Reading the interface of a minibinder for a SprT-like protein

The starting design is a 72-residue minibinder that lays one strand and two helices against a SprT-like domain-containing protein from Jeotgalicoccus.

Target sequence: MDEKELLKYAVTFSKKFFNVDFNIPLRISNRMTAKLGAFVIKTRYNRVINEEIVMSKSFIDNNPRHVILDVLHHECVHFCLYRINKPYRDQDDYFKNTLKKLNISLTRTYRYKGILHHYQCMHCNYKFTKRMKGYEKRYVCVRCHSRFAYLGQSNESPYIDF

Starting design: QTMTITIFSDDPTLTLTITEIEDSGGNEYKATIEDDKKSKPKTFRLRGKSLDDFGPDFDADDVEDILEHLEQ

Structure prediction before any mutation:
């Protein structure tokens, strides 16, 4: 599935079930790995400057179409309820009941499947992995305040649990 | 100067608030992460040349990177 297909489903779903015109950006992110998808609101000086839906590329590449759409529709419910000024957060009963009526999952558990990038703190030698490449260019060790060395990448084939 | 990113997904709602630290020459920012299921926000410092490092190009991917960093 690509962004054009995801957008088509988001537009159709939003109009059919909420009579909302889906008119915000939808993108696939190579960097989003901890979350499968999200509806994001960015505010500066208490004004909304951006709204978008973001879907994880690793999730899309490693899951069947119906699972991808379940997550996409979940994010669309956030957006649609937000747009019509209804309770739209995950903890809101109105939101939870809306998901139940539409047979959309409240939560899903997926393990990342694919490339992991390996790092090491140059001072304390702590080793860890991230789904993000270039982590060492943005962050330093929280304990040592030293830089990280990039050690390379590996492929992981994690188990996905529904 | 304050910027807020709120992320709605399948669990839980996260809010990252970034405020410039005065007299840092625009190089340091106070960041606060709030989780709507937790009563205690996390606060930490970030480095950047301006809020534009956290402005139009700063997005949900950056929030995920920060959260993964804090879990180390």
């Amino acid at each position: 599935m690509d962004e054009k297909e995801l957008l088509k489903y988001a537009v159709t779903f939003s109009k059919k079930f909420f009579n909302v015109d889906f008119n915000i950006p939808l993108r696939i992110s190579n960097r989003m790995t901890a979350k499968l998808g999200a509806f994001v609101i960015k505010t500066r000086y208490n004004r909304v400057i951006n709204e978008e839906i973001v879907m994880s590329k690793s999730f899309i590449d490693n899951n069947p179409r119906h699972v991808i759409l379940d997550v996409l529709h979940h994010e669309c419910v956030h957006f649609c309820l937000y747009r019509i000024n209804k309770p739209y957060r995950d903890q809101d009963d109105y939101f939870k009941n809306t998901l139940k009526k539409l047979n959309i999952s409240l939560t899903r558990t997926y393990r990342y499947k694919g490339i992991l990038h390996h790092y090491q703190c140059m001072h304390c030698n702590y080793k860890f992995t991230k789904r993000m490449k270039g982590y060492e260019k943005r962050y330093v060790c929280v304990r040592c305040h030293s830089r990280f060395a990039y050690l390379g990448q590996s492929n992981e084939s994690p188990y996905i649990d529904f | 100067q304050t910027m807020t990113i709120t992320i709605f997904s399948d669990d839980p709602t996260l809010t990252l608030t970034i405020t410039e630290i005065e007299d840092s020459g625009g190089n340091e920012y106070k960041a606060t992460i709030e989780d709507d299921k937790k009563s205690k926000p996390k606060t930490f410092r970030l480095r950047g040349k301006s809020l534009d490092d956290f402005g139009p190009d700063f997005d949900a991917d950056d929030v995920e990177d920060i959260l993964e960093h804090l879990e180390q």

All structures and outcomes here come from computation, with no measured affinity behind them.

The binder's first strand pairs with the target through backbone hydrogen bonds, from T2, T4, T6 and F8 to target Y45, T43, I41 and F39. The ring of F8 nestles among target F39, I41, H78, Y88 and R89. The first helix lies by target K42 and R44, while the acidic second helix meets target R27, R31 and R138. Each design below mutates the best binder so far, called the reference.

What does D61E do in the second helix?

Prediction: The effect is positive. Glutamate keeps the aspartate's salt bridge to target R27, hydrogen bond to S29 and contact with R31, and also reaches target M32. Its extra methylene may suit this gap, even though three binder residues lose contacts with target K42 or R44. This design becomes the reference.

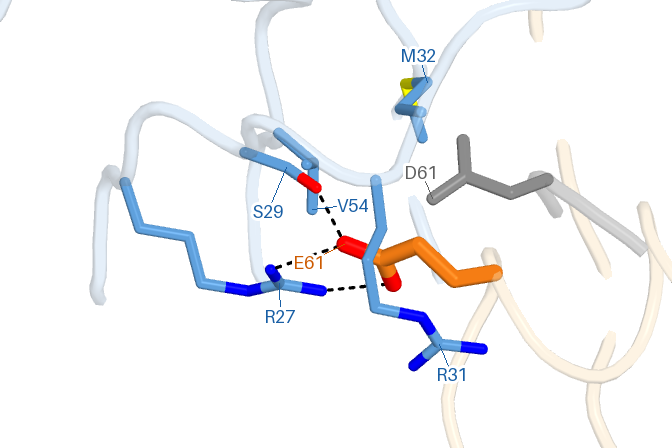
D61E is shown with the old side chain in gray, the new in orange, and target R27, S29, R31 and M32 in blue. Only one of the repeated predictions is pictured each time, with dashes for its possible hydrogen bonds; the text goes by what most predictions agree on, which may be fewer bonds.

How does S9R+L14I fare, in a loop and the second strand?

Prediction: It scores far below the reference. Binder S9 hydrogen-bonds to target K35 and, through its backbone, to H74 and H78, while binder L14 only grazes K35. The mutant cannot be placed reliably. Arginine may be too bulky or too positive here, but the two mutations cannot be separated.

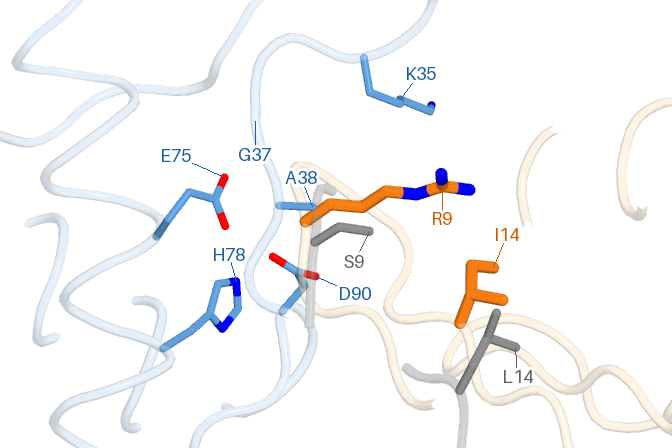
S9R+L14I is shown with target K35, A38, E75, H78 and D90.

What follows from I7M+F8W in the first strand?

Prediction: Binding is expected to be weaker. Methionine keeps the isoleucine's contact with target K35 but trades V40 for A38. Tryptophan meets the same partners as phenylalanine, yet neighboring binder S9 loses its backbone bonds to target H74 and H78. The larger ring may displace the loop.

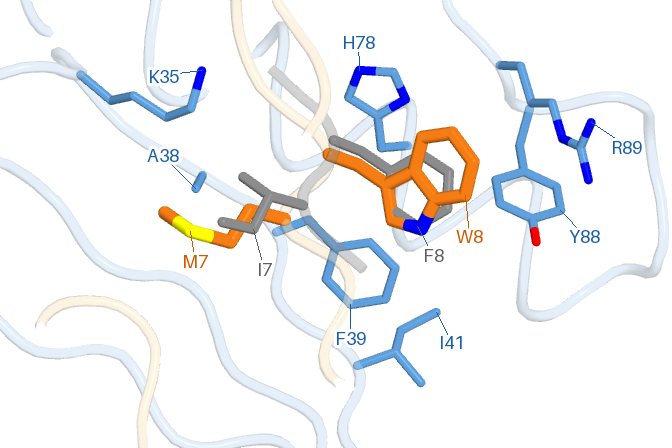
I7M+F8W is shown with target K35, A38, F39, I41, H78 and Y88.

What about M3L+D62N, in the first strand and second helix?

Prediction: The design comes out behind. Position 3 stays at the fringe of the interface. Neutral asparagine gives up the salt bridge from binder D62 to target R31, a plausible cost on this arginine-rich surface, though binder D10, F58 and E64 also lose contacts.

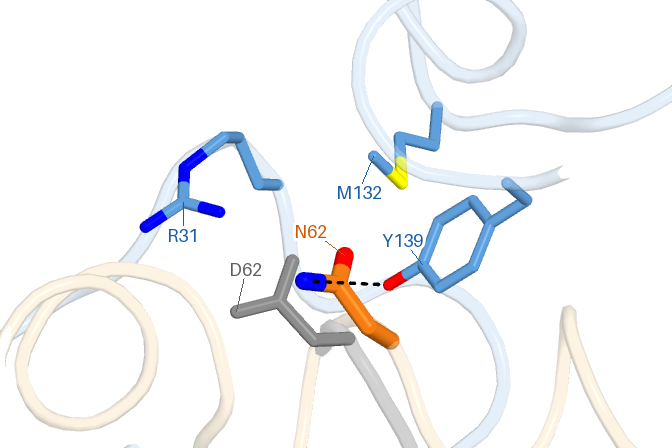
D62N is shown by target R31, M132 and Y139, with the old binder overlaid on the new pose.

How does the interface respond to T4I+L14K, in the first two strands?

Prediction: The effect is strongly negative. Binder T4 holds target T43 by strand pairing and a further hydrogen bond, and isoleucine lacks its hydroxyl. Lysine at 14 brings positive charge near target K35. Either could hurt, but the mutant has no dependable modelled position to inspect.

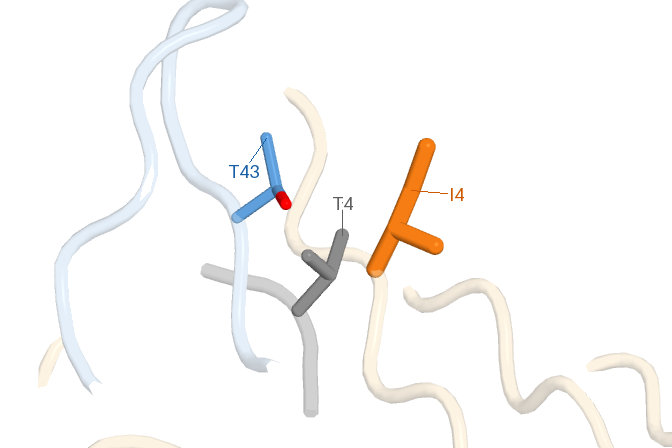
T4I is shown beside target T43.

What happens with L51P in the first helix?

Prediction: It scores below the reference. Leucine and proline both merely brush target R44, so local contacts explain little. Proline may disturb the helix and shift the binder, which would fit binder E64 losing its contacts with target M32 and T33.

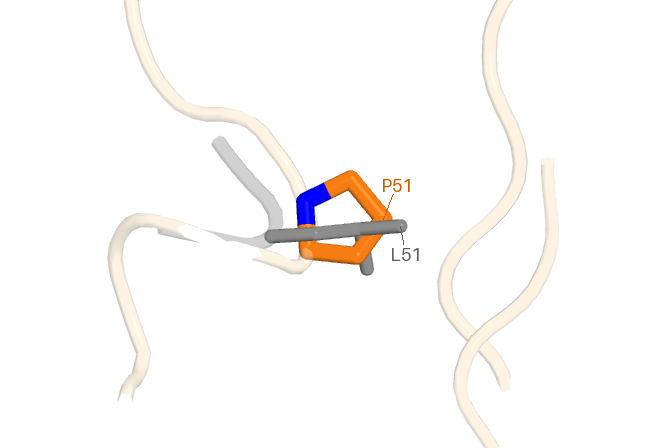
L51P is shown with the old binder overlaid on the new pose and no target residue near enough to draw.

Where does P56A+D62H, one mutation in each helix, leave the design?

Prediction: It falls behind. Neither residue at 56 holds a lasting target contact. Histidine at 62 replaces the salt bridge to target R31 with a hydrogen bond, probably a poorer match for arginine than a full negative charge. Binder S9 also loses its bond to target H78.

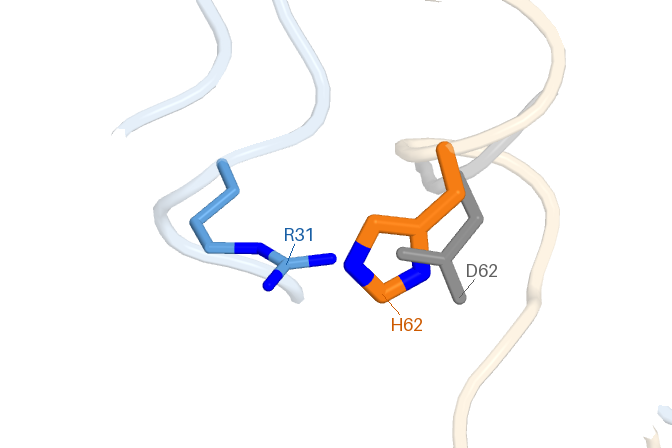
D62H is shown by target R31, with the old binder overlaid on the new pose.

What do the aromatic side chains of F8W+E64F bring?

Prediction: Modelled binding is weaker. Binder E64 hydrogen-bonds to the backbone of target T33, A34 and K35, whereas phenylalanine only leans on M32 and K35. Tryptophan again keeps the partners of F8, and binder S9 again loses its bonds to target H74 and H78. That repetition suggests crowding, although F8W is never tested alone.

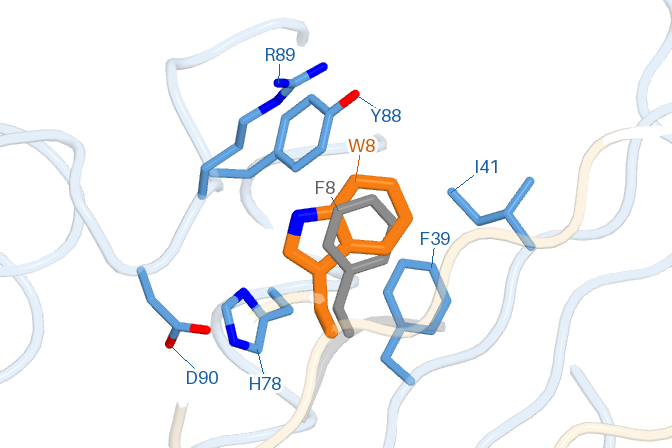
F8W is shown among target F39, I41, H78, Y88 and R89.

How does M3L+G55I compare, in the first strand and first helix?

Prediction: It comes out ahead. Where glycine has no stable contact, isoleucine rests against target I49 and bonds through its backbone to K42. Binder D52 regains its salt bridge to target R44, while L3 stays peripheral. Added hydrophobic contact and a steadier helix are plausible reasons, but the result belongs to the pair. Both join D61E in the reference.

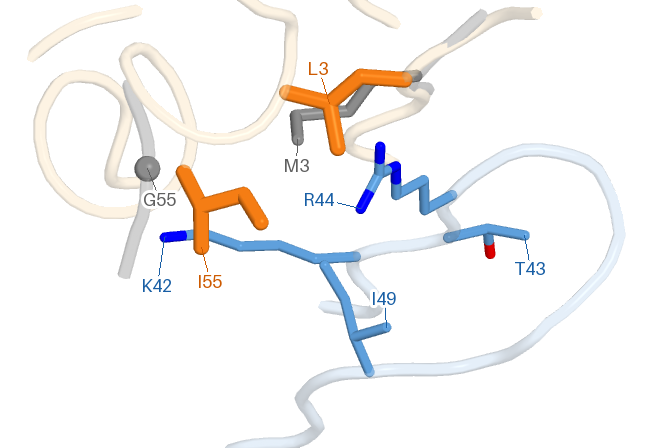
M3L+G55I is shown by target K42, T43, R44 and I49, with the old binder overlaid on the new pose.

What is the effect of L14F+D62N?

Prediction: Computed binding is much weaker. Phenylalanine contacts target K35 as leucine now does, and asparagine again forfeits the salt bridge to target R31. Binder R47 and F54 newly meet target R138 while binder I7 and S9 lose contacts, suggesting that the binder shifts to a less favorable position.

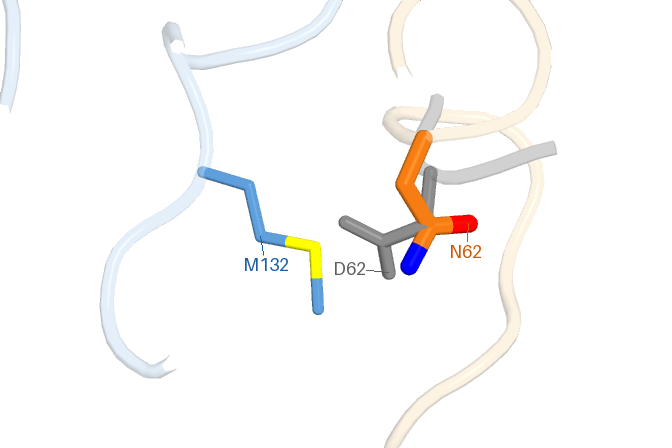
D62N is shown near target M132, with the old binder overlaid on the new pose.

And L3Q+E64F?

Prediction: The effect is negative. Glutamine, like leucine, hardly engages the target. Phenylalanine at 64 lies against target M32 and K35 but cannot make the glutamate's hydrogen bond to the K35 backbone. Binder I7 and S9 also lose interactions with that lysine, so a looser hold on its loop may be the cause.

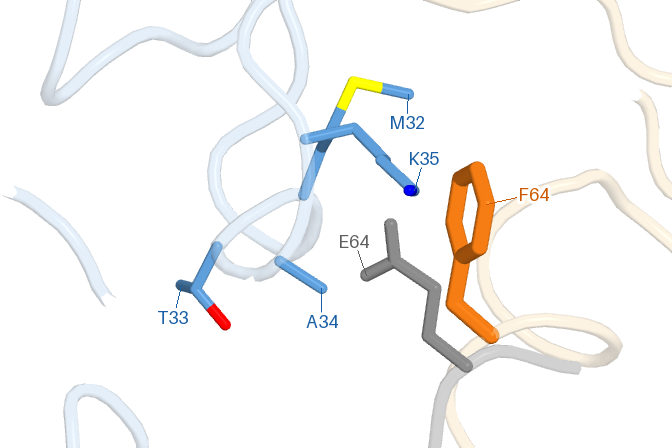
E64F is shown beside target M32, T33, A34 and K35.

What if E61Q+D65N turns two acids of the second helix into amides?

Prediction: The design lands far behind. Glutamine loses the salt bridge to target R27 and the hydrogen bond to S29, bonding instead to the target backbone at T33 and A34. Position 65 makes only glancing contact before and after. The lost charge at 61 is the more visible suspect, though both mutations reduce the helix's attraction to a basic surface.

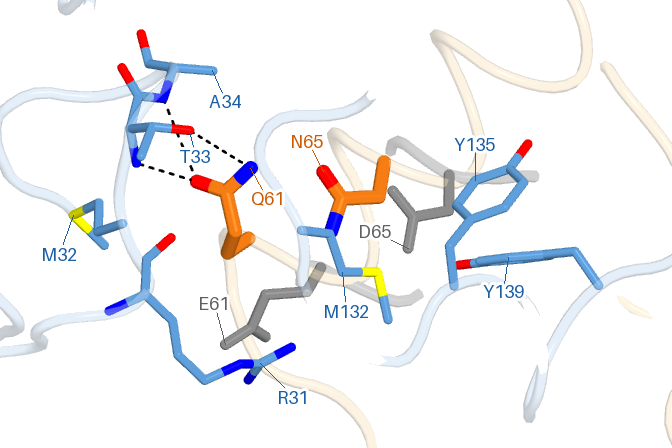
E61Q+D65N is shown with target R31, M32, T33, A34, M132 and Y139.

How does I7V+L67Y do, in the first strand and second helix?

Prediction: It scores above the reference. Valine keeps the isoleucine's contacts with target K35 and V40, and neither residue at 67 engages the target consistently. The gains appear indirect: binder A60 meets target V40, and binder D62 and D65 form salt bridges with target R138. Which mutation is responsible is unclear, and both are carried forward.

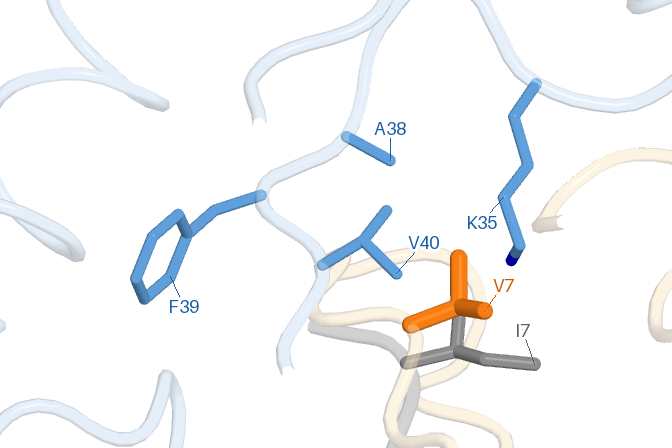
I7V is shown with target K35, A38, F39 and V40.

What comes of P12G+F54L, in a loop and the first helix?

Prediction: It is about level with the reference, which stays. Glycine loses the proline's backbone bond to target K35, and binder D11 loses its own, but binder S9 regains a hydrogen bond to that lysine, perhaps compensating. Position 54 has no persistent target contact either way.

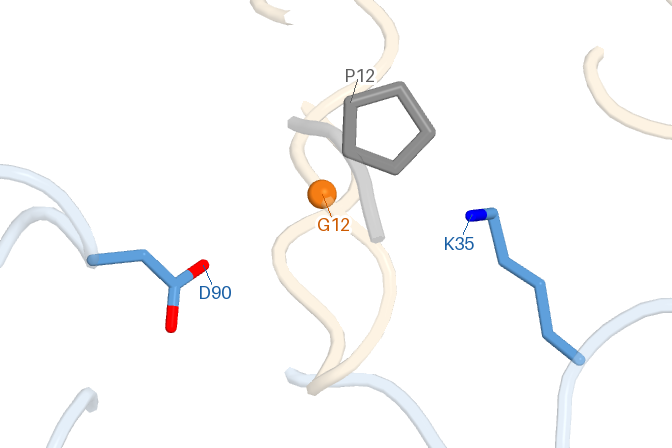
P12G is shown near target K35 and D90.

What does Q1H+F58N change, at the N-terminus and between the helices?

Prediction: Binding is expected to be far weaker. Histidine keeps the contact with target Y45 and adds a hydrogen bond. However, position 58 and binder I55 both lose backbone bonds to target K42, and binder A60 leaves target V40. The phenylalanine may brace this stretch of the binder, though it is not tested separately.

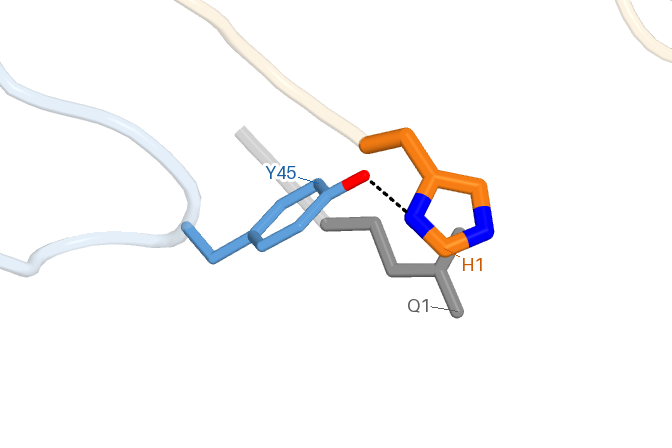
Q1H is shown beside target Y45.

How does the first helix take L51Y?

Prediction: The design scores below the reference. Binder L51 now rests against target Y45, whereas tyrosine only skims target R44, and binder A60 loses target V40. With proline also behind, leucine seems to offer a suitable mix of size and helix preference.

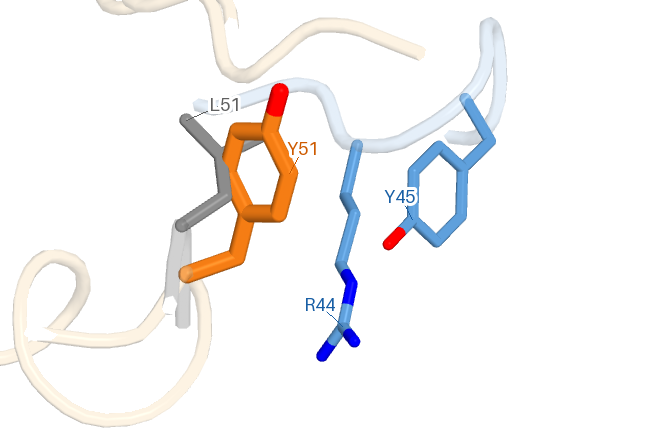
L51Y is shown with target R44 and Y45.

What does P12G do alone?

Prediction: There is essentially no change, and the reference stands. The backbone bonds from binder positions 11 and 12 to target K35 again give way to a bond from S9. The loop apparently has comparable ways of holding this lysine.

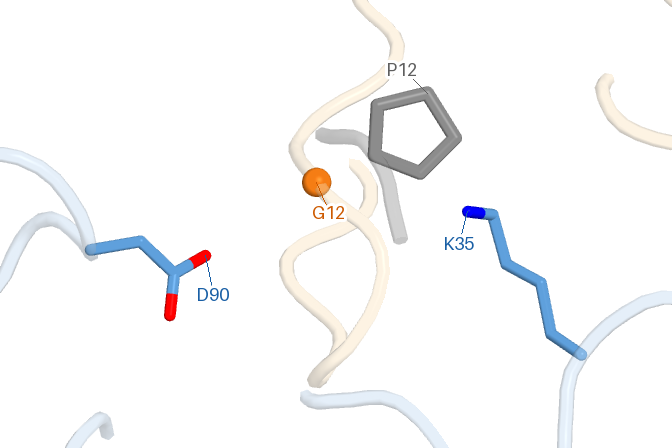
The single mutation P12G is shown with target K35 and D90.

Where does F8N+E61D rank?

Prediction: It comes out behind. Asparagine preserves strand pairing with target F39 but loses the ring's contacts with target I41 and Y88. Aspartate at 61 keeps its bonds to target R27 and S29 but no longer reaches M32. Both smaller side chains plausibly contribute.

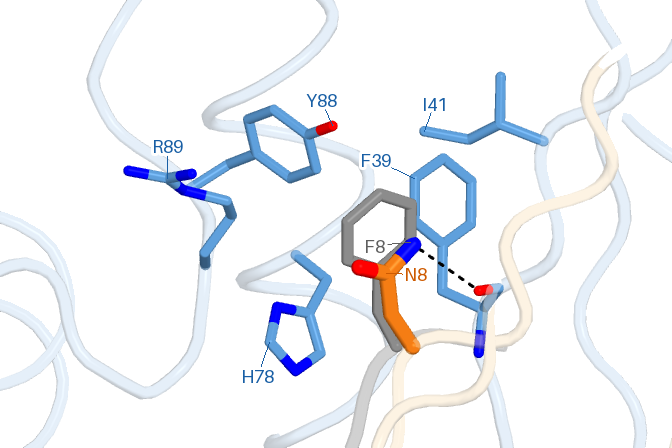
F8N is shown among target F39, I41, H78, Y88 and R89.

The best design overall is M3L+I7V+G55I+D61E+L67Y. It scores far above the start in the prediction, with a confidently modelled interface.

Final design: QTLTITVFSDDPTLTLTITEIEDSGGNEYKATIEDDKKSKPKTFRLRGKSLDDFIPDFDAEDVEDIYEHLEQ

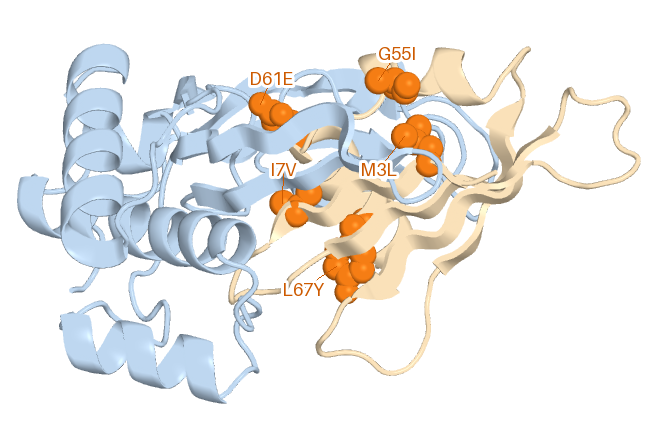
The final complex is shown with the target in pale blue, the binder in pale orange and the mutated side chains as orange spheres.

For this target, the predictions favor a binder strand paired through positions 2, 4, 6 and 8, with threonine kept at 4, a branched hydrophobic residue at 7, phenylalanine at 8 and a small serine at 9. Around the first helix they favor leucine at 51, isoleucine at 55 against target I49, and phenylalanine retained at 58. In the second helix they favor acids: glutamate at 61 for target R27, S29 and M32, aspartates at 62 and 65 for target R31 and R138, and glutamate at 64 for the target backbone from T33 to K35.

The predictions argue against proline or tyrosine at 51. On the less direct evidence of paired mutations, they also discourage removing those acids, enlarging or removing the ring at 8, and placing positive side chains near target K35.